Engineer: The target is an isochorismatase-like domain-containing protein from Vagococcus.

Target sequence: MLQDALIVIDLQRGVHTLEAPLYGLNKVIKGVNDRIDLYREANKAIIFVQHFNETNLVKGSKPWELFSVLKNEPTDSYIDKDTANSFYNTTLLDVLKEKEINSIEFCGAQTEYCVDTAVRFAQGSGYSCYVTPGLHTTSDSELLAAEQIIAHHDNIWRNWFLNN

Starting minibinder: QEEEEEEEAISELFEDLIELVVYKEMKKQGSSGSGASPSSPSKFSPSSIRHLMPYLSPEDLEKIMKIRARELEQ

Predicted structure:
Amino acid sequence: MLQDALIVIDLQRGVHTLEAPLYGLNKVIKGVNDRIDLYREANKAIIFVQHFNETNLVKGSKPWELFSVLKNEPTDSYIDKDTANSFYNTTLLDVLKEKEINSIEFCGAQTEYCVDTAVRFAQGSGYSCYVTPGLHTTSDSELLAAEQIIAHHDNIWRNWFLNN
Amino acid sequence: QEEEEEEEAISELFEDLIELVVYKEMKKQGSSGSGASPSSPSKFSPSSIRHLMPYLSPEDLEKIMKIRARELEQ
């Protein structure tokens, strides 16, 4: 099932590191690329969000770039952010309104930070929200394995935030 | 067959990871191959990472290979 837009959050080279590798990244990227193909074939909106800061994700640097295998195109929409909230102080809401988007599929990284924030804020802003299982990921934390974080958020979102 | 498909799909992500590790190492040392050279493409070709391999410490290479092994198992 396709929504009005696919929003791909922070799938950038500098998010996958030796110190904090993303869990199952190969399978996540493959699934995201399959969704991108479907949205592109249907002429539906595809939006990439890229995080930047002044340290490890400097805008324009190699770490800031999207993963090389990701199937983004110059004609897709691009949003730069410097907080966990993709809507805060960005053009995302303007792009969604301009394109008359009412339903959104989210994917990307990290599950408990930028993806979770986007899902909750979009739902609270009146959008229908969707997440395909297996298309978001994170790294192990001090207390929880990445797999536990991912499954926990899938459960919360499905029960309280996502449109079934 | 399934293992070969996973290795091919993973190879591009490992090239990105190797490039990132070398990039960080070069920034620490203050060396800059990019400052005086012609513009580099935003993506590396399969043959371009060979010039980066000498800059990987044995410790970093071991970590990279462990991440790859985890990816292939998952």

Analyst: All structures and binding effects here are computed predictions, not laboratory measurements.

Engineer: What do the binder replacements p.Leu17Tyr in helix 1 and p.Ile64Leu in helix 3 do?

Analyst: Their predicted effect is strongly negative. Binder Leu17 lies against target His16, Thr17 and Leu18, and binder Ile64 also meets that leucine. The mutant has no reliable placement, so its contacts are unknown, but tyrosine may be too bulky here. The starting design remains the parent.

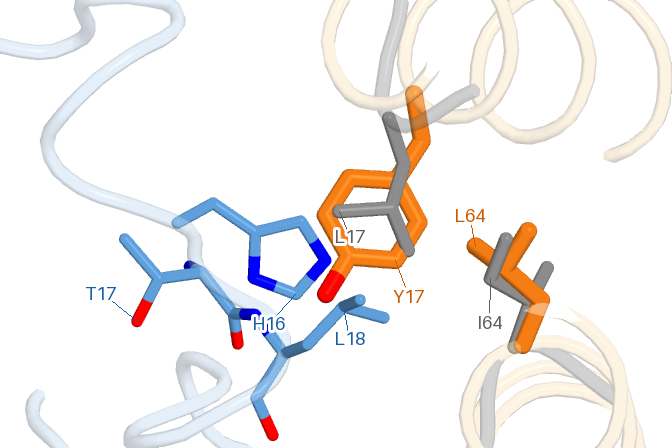
Replacements p.Leu17Tyr and p.Ile64Leu, with old side chains gray, new ones orange, and target His16, Thr17 and Leu18 blue. Dashes in these pictures mark polar contacts in a single prediction; the discussion ignores those that don't recur across predictions.

Engineer: How about p.Leu13His in helix 1, with p.Arg70Phe and p.Glu71Asn in helix 3?

Analyst: Strongly negative, with no dependable predicted arrangement. Binder Leu13 occupies a patch including target Leu25, Ile29, Phe67 and Val69, probably too greasy for histidine. Binder Glu71 hydrogen-bonds to the backbone of target Leu25 and Asn26, which asparagine may not reach, while binder Arg70 only grazes the target.

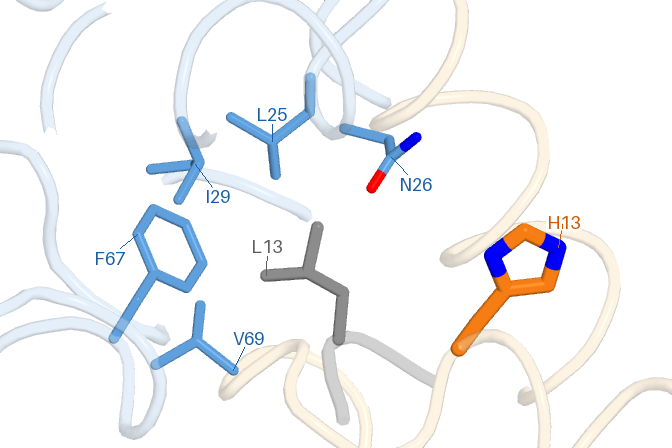
Replacement p.Leu13His overlaid on the parent's pose, beside target Leu25, Ile29, Phe67 and Val69.

Engineer: And p.Ile10Val, p.Leu20Phe and p.Val21Asn, all in helix 1?

Analyst: The predicted effect is negative. In the parent, Ile10 touches target Asn26, Leu20 meets target Gly14 and Pro63, and Val21 covers target Leu18. The mutant's placement is uncertain. Phenylalanine might crowd its site, or polar asparagine might suit the target leucine poorly.

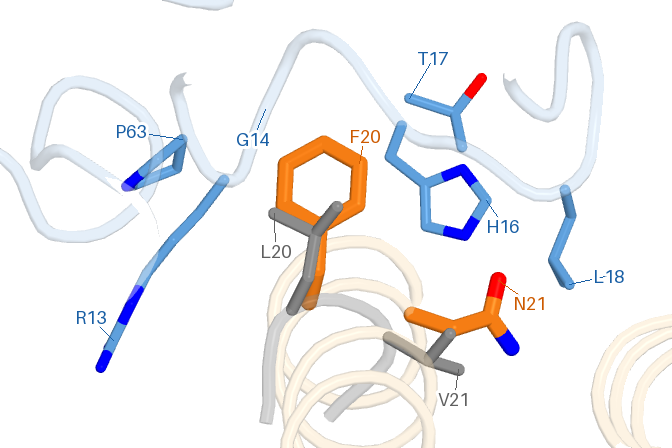
Replacements p.Leu20Phe and p.Val21Asn near target Gly14, Leu18 and Pro63.

Engineer: What follows from p.Leu17Ser with p.Gln74Glu at the C-terminus?

Analyst: A large negative predicted effect, and no trustworthy pose. Serine would give up most of leucine's nonpolar surface against target His16 through Leu18. Binder Gln74 rests on target Tyr23 and hydrogen-bonds to the backbone of target Gly24, where glutamate could not act as a donor. Either change could be responsible.

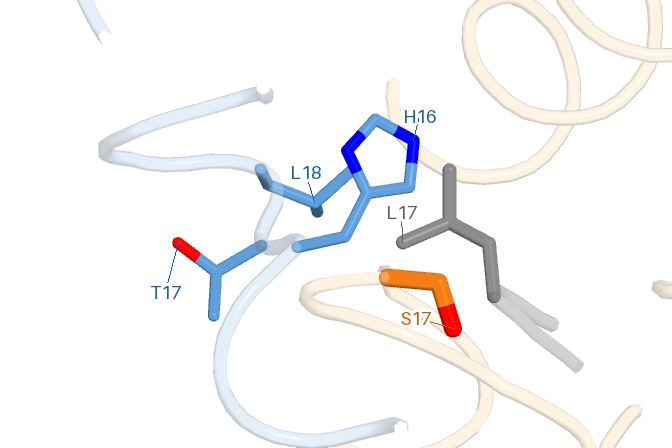
Replacement p.Leu17Ser overlaid on the parent's pose, with target His16, Thr17 and Leu18.

Engineer: Take p.Tyr23His in helix 1, together with p.Arg70Gln.

Analyst: The prediction is strongly negative. Binder Tyr23 leans on target Lys62 and Pro63, whereas binder Arg70 just brushes target Asp140. A smaller ring may cover the proline less well, though the new contacts are unresolved.

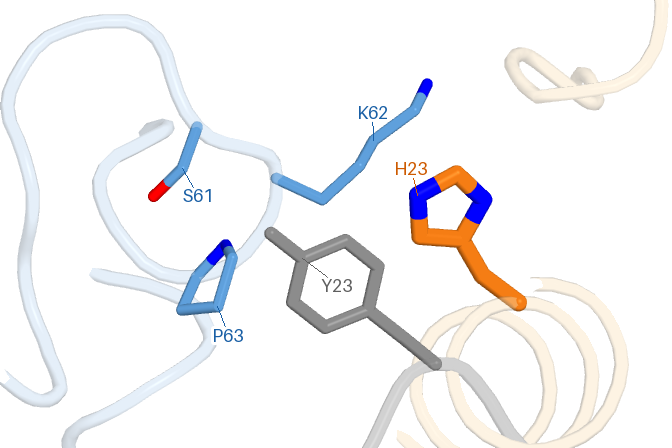
Replacement p.Tyr23His overlaid on the parent's pose, with target Ser61, Lys62 and Pro63.

Engineer: How do p.Glu6Asp and p.Asp16Val in helix 1 fare?

Analyst: Their predicted effect is sharply negative, leaving no reliable pose. Binder Glu6 hardly reaches the target, but binder Asp16 forms a salt bridge with target Arg13 and hydrogen-bonds to both backbone and side chain of target Ser68. Valine's side chain can do neither, making it the likelier cause.

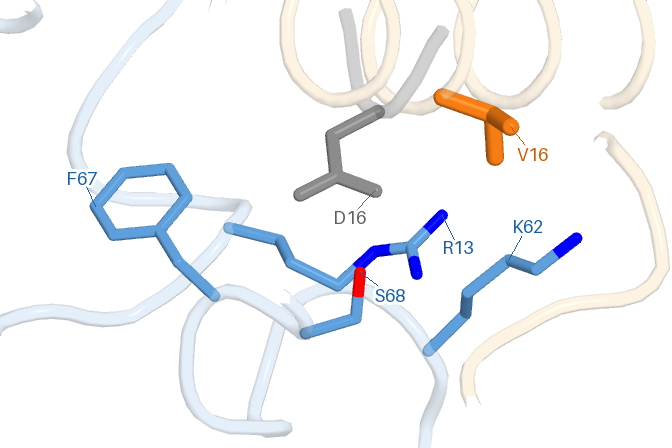
Replacement p.Asp16Val beside target Arg13, Phe67 and Ser68.

Engineer: What of p.Leu20Ala, p.Glu71Asp and the loop replacement p.Ser42Gly?

Analyst: This mutant comes out negative in the prediction, its position unclear. Binder Ser42 has no lasting target contact. The other replacements shorten side chains, plausibly withdrawing binder residue 20 from target Pro63 and binder residue 71 from the backbone of target Leu25 and Asn26.

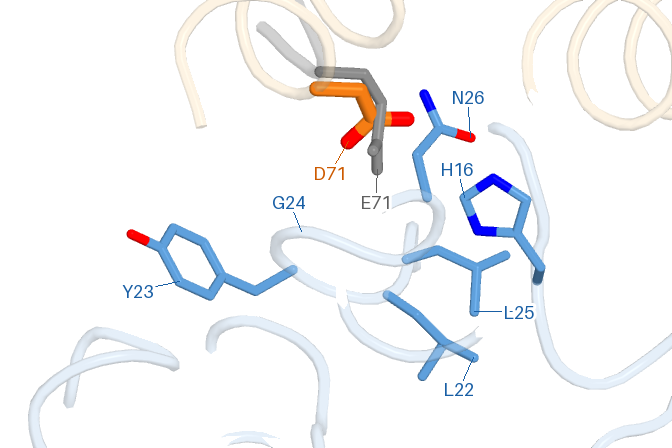
Replacement p.Glu71Asp near target Gly24, Leu25 and Asn26.

Engineer: And p.Asp16Ser, p.Ile64Val and p.Arg70His?

Analyst: The predicted effect is strongly negative, and the new contacts cannot be assigned. Serine can hydrogen-bond but lacks the charge to pair with target Arg13, and valine offers target Leu18 less surface. Neither explanation can be separated from the histidine's effect.

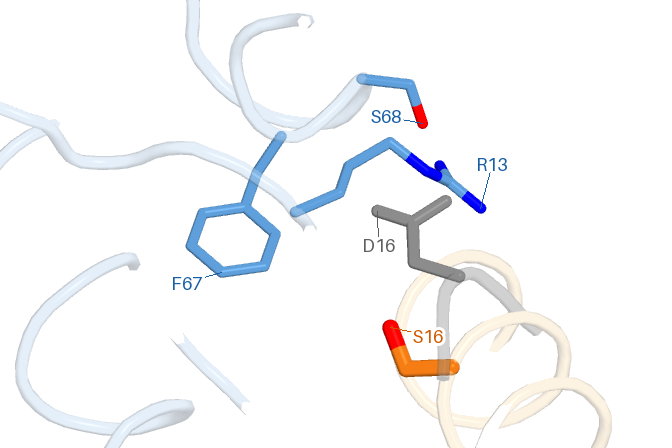
Replacement p.Asp16Ser with target Arg13, Phe67 and Ser68.

Engineer: What about p.Leu20Val, p.Ser42Val and p.Glu71Gln?

Analyst: The predicted effect is positive, and this mutant becomes the parent. Binder Val20 keeps target Pro63 and meets target Arg13 instead of Gly14. Binder Gln71 trades the old backbone bonds for a hydrogen bond to target His16, while binder Val42 makes no steady contact. Elsewhere, binder Glu2 and Glu5 engage target Lys30, although Glu5 nears the like-charged target Asp34, and binder Leu13 leaves target Val69. Helix 1 may settle differently, but no single replacement can take the credit.

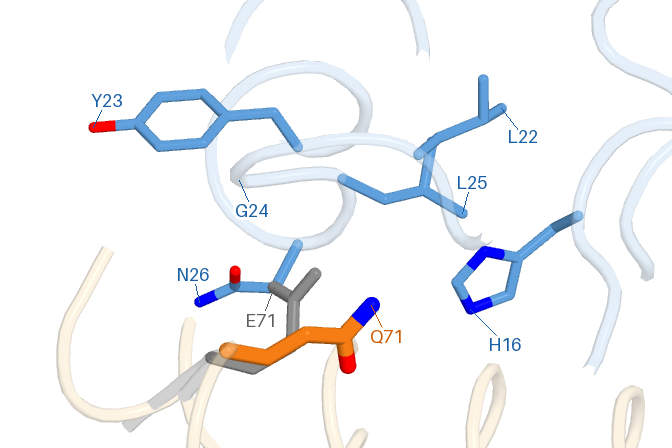
Replacement p.Glu71Gln among target His16, Leu22, Leu25 and Asn26.

Engineer: How does that parent respond to p.Glu6Leu and p.Leu13Val?

Analyst: With a positive predicted effect, so both carry forward. Binder Glu6 hydrogen-bonds to target Asn26 and touches Lys27; leucine instead lies against both and target Lys30, perhaps using the lysines' hydrocarbon stems. Binder Val13 keeps only target Leu25, giving up Asn26, Ile29 and Phe67. Meanwhile binder Asp16 gains target Phe67, binder Phe44 meets target Lys62, and binder Gln71 bonds to the backbone of target Leu22.

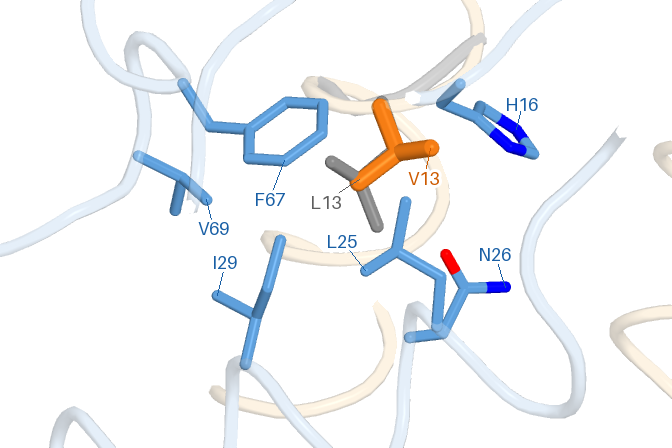
Replacement p.Leu13Val facing target Leu25, Asn26, Ile29 and Phe67.

Engineer: What happens with p.Asp16Glu and, in the loop, p.Phe44Tyr?

Analyst: The predicted effect is strongly negative, with no credible placement. Glutamate keeps the charge, but its extra length may spoil the fit between target Arg13 and Ser68. The added hydroxyl on a ring that meets target Lys62 in the parent could also contribute.

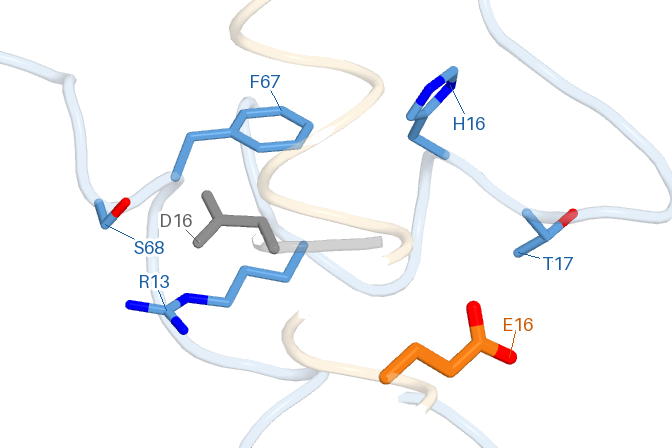
Replacement p.Asp16Glu overlaid on the parent's pose, with target Arg13, Phe67 and Ser68.

Engineer: Consider p.Leu17Phe with p.Ile67Leu in helix 3.

Analyst: Heavily negative in the prediction. The parent's Leu17 and Ile67 both touch target Leu18, and Ile67 also meets target Pro21. Both replacements stay hydrophobic, yet the pose becomes unreliable, suggesting that shape matters around this target loop.

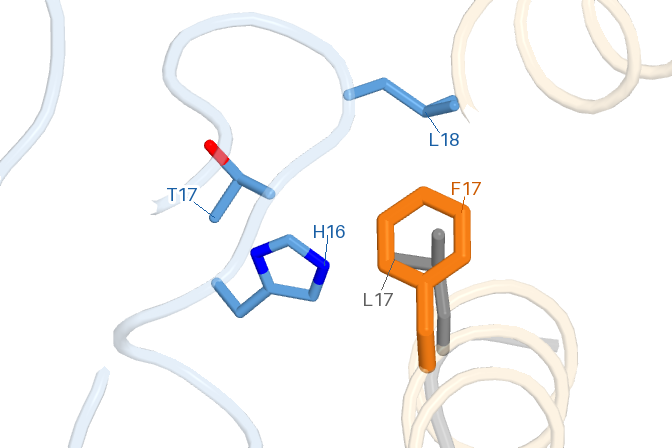
Replacement p.Leu17Phe beside target His16, Thr17 and Leu18.

Engineer: And p.Glu19Ile in helix 1 with p.Gln74Tyr?

Analyst: That pair has a large negative predicted effect. Binder Glu19 forms salt bridges with target Arg13 and Lys62, whereas isoleucine merely touches the lysine. Binder Tyr74 gains contact with target Lys27 but drops the hydrogen bond to target Gly24, and binder Gln71 loses its bond to target Leu22. The added packing apparently cannot repay these polar losses.

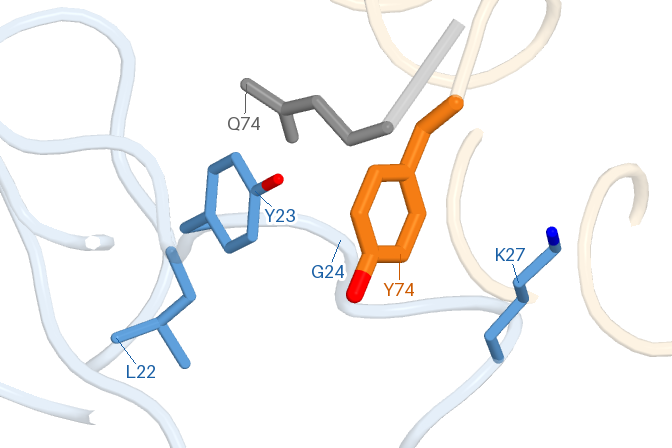
Replacement p.Gln74Tyr with target Leu22, Tyr23, Gly24 and Lys27.

Engineer: What do p.Glu12Asn and p.Glu19Gln in helix 1 give?

Analyst: A negative predicted effect. Binder Asn12 stays against target Val69 but loses glutamate's hydrogen bond to target Ser68. Neutral binder Gln19 forfeits both salt bridges and only skims target Lys62, again suggesting that charge matters there.

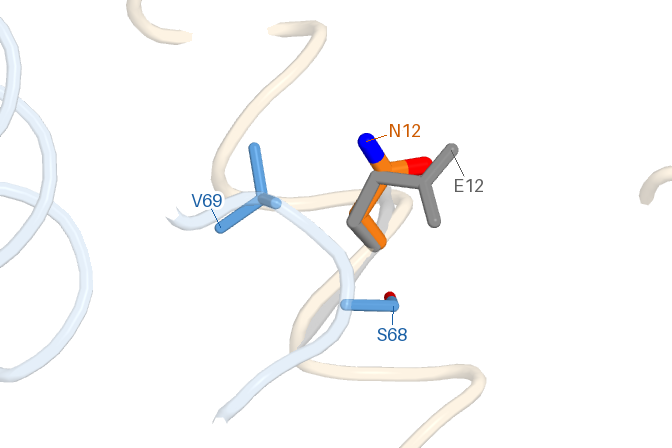
Replacement p.Glu12Asn near target Ser68 and Val69.

Engineer: How about p.Leu6Tyr and p.Ala9Phe in helix 1, plus p.Lys63Tyr in helix 3?

Analyst: Their predicted effect is strongly negative. In the parent, Leu6 lies along target Asn26, Lys27 and Lys30, Ala9 scarcely reaches target Asn26 and Val69, and Lys63 rests on target Leu18. Three aromatic rings may overcrowd these sites, but there is no reliable pose to confirm it.

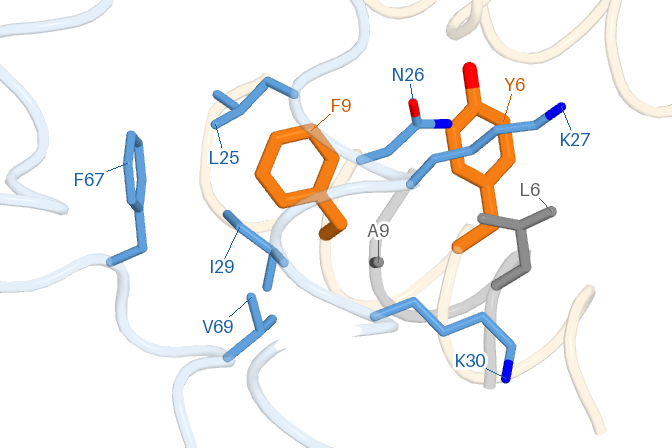
Replacements p.Ala9Phe and p.Leu6Tyr near target Asn26, Lys27, Lys30 and Val69.

Engineer: And p.Ala9Ile with p.Gln29Lys, both in helix 1?

Analyst: The prediction is positive, making this the parent. Where alanine makes only glancing contact, binder Ile9 nestles against target Asn26, Ile29, Lys30 and Val69. Binder Val20 gains target Gly14, while binder Leu6, Val13 and Phe44 lose target Lys27, Leu25 and Lys62, respectively. Binder residue 29 has no steady contact either way, so better filling by isoleucine is the likely, though unisolated, explanation.

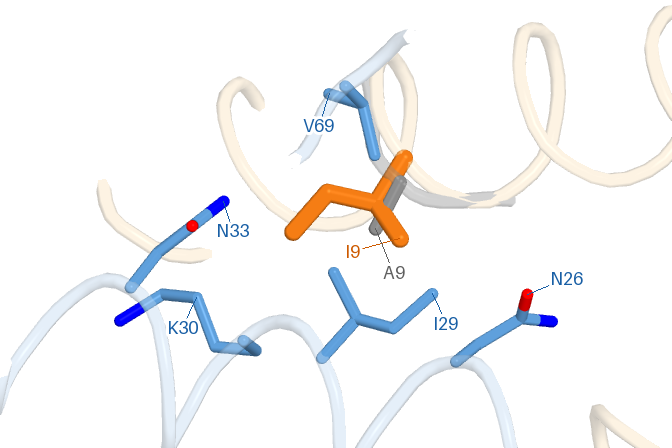
Replacement p.Ala9Ile among target Asn26, Ile29, Lys30 and Val69.

Engineer: What comes of p.Ile10Asn and p.Glu12Phe?

Analyst: The predicted effect is about neutral, so the parent stays. Binder Asn10 keeps contact with target Asn26 and adds a hydrogen bond, while binder Phe12 retains target Val69 but loses the bond to target Ser68. Binder Leu6 and Val13 recover packing, and binder Lys24 loses its salt bridge to target Glu19. Gains and losses may cancel.

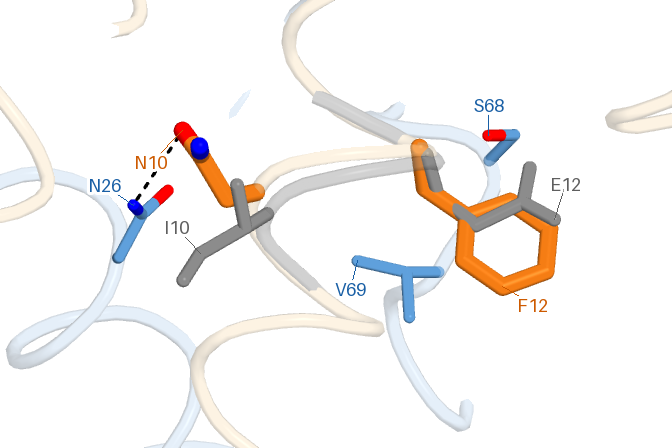
Replacements p.Glu12Phe and p.Ile10Asn with target Asn26, Ser68 and Val69.

Engineer: Which design is best overall?

Analyst: The current parent, carrying p.Glu6Leu, p.Ala9Ile, p.Leu13Val, p.Leu20Val, p.Gln29Lys, p.Ser42Val and p.Glu71Gln. Against the start, the predicted effect is strongly positive, and the interface is confidently modelled.

Its sequence: QEEEELEEIISEVFEDLIEVVVYKEMKKKGSSGSGASPSSPVKFSPSSIRHLMPYLSPEDLEKIMKIRARQLEQ

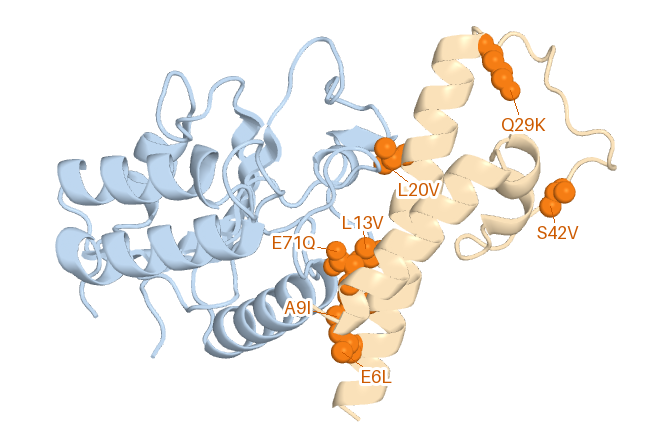
The whole final complex, with the target pale blue, the binder pale orange and side chains that differ from the start as orange spheres.

Engineer: What does this target want from a binder?

Analyst: The predictions favor aliphatic side chains along helix 1: binder Ile9 against target Ile29 and Val69, binder Leu6 beside target Asn26, and compact valines at binder positions 13 and 20. They favor keeping binder Leu17, Val21 and Ile67 around the target loop from His16 to Pro21, and binder Tyr23 on target Pro63.

For polar contacts, they favor binder Asp16 linking target Arg13 and Ser68, an acid at binder position 19 facing that arginine, and binder Gln71 and Gln74 bonding to the target backbone from Leu22 to Asn26.

They disfavor mutants that replace binder Asp16 or Leu17, neutralize position 19 or shorten position 71. Most mutants adding aromatic rings also fare poorly, although the one with binder Phe12 is tolerated. Because every mutant combines replacements, these preferences for individual positions remain inferences.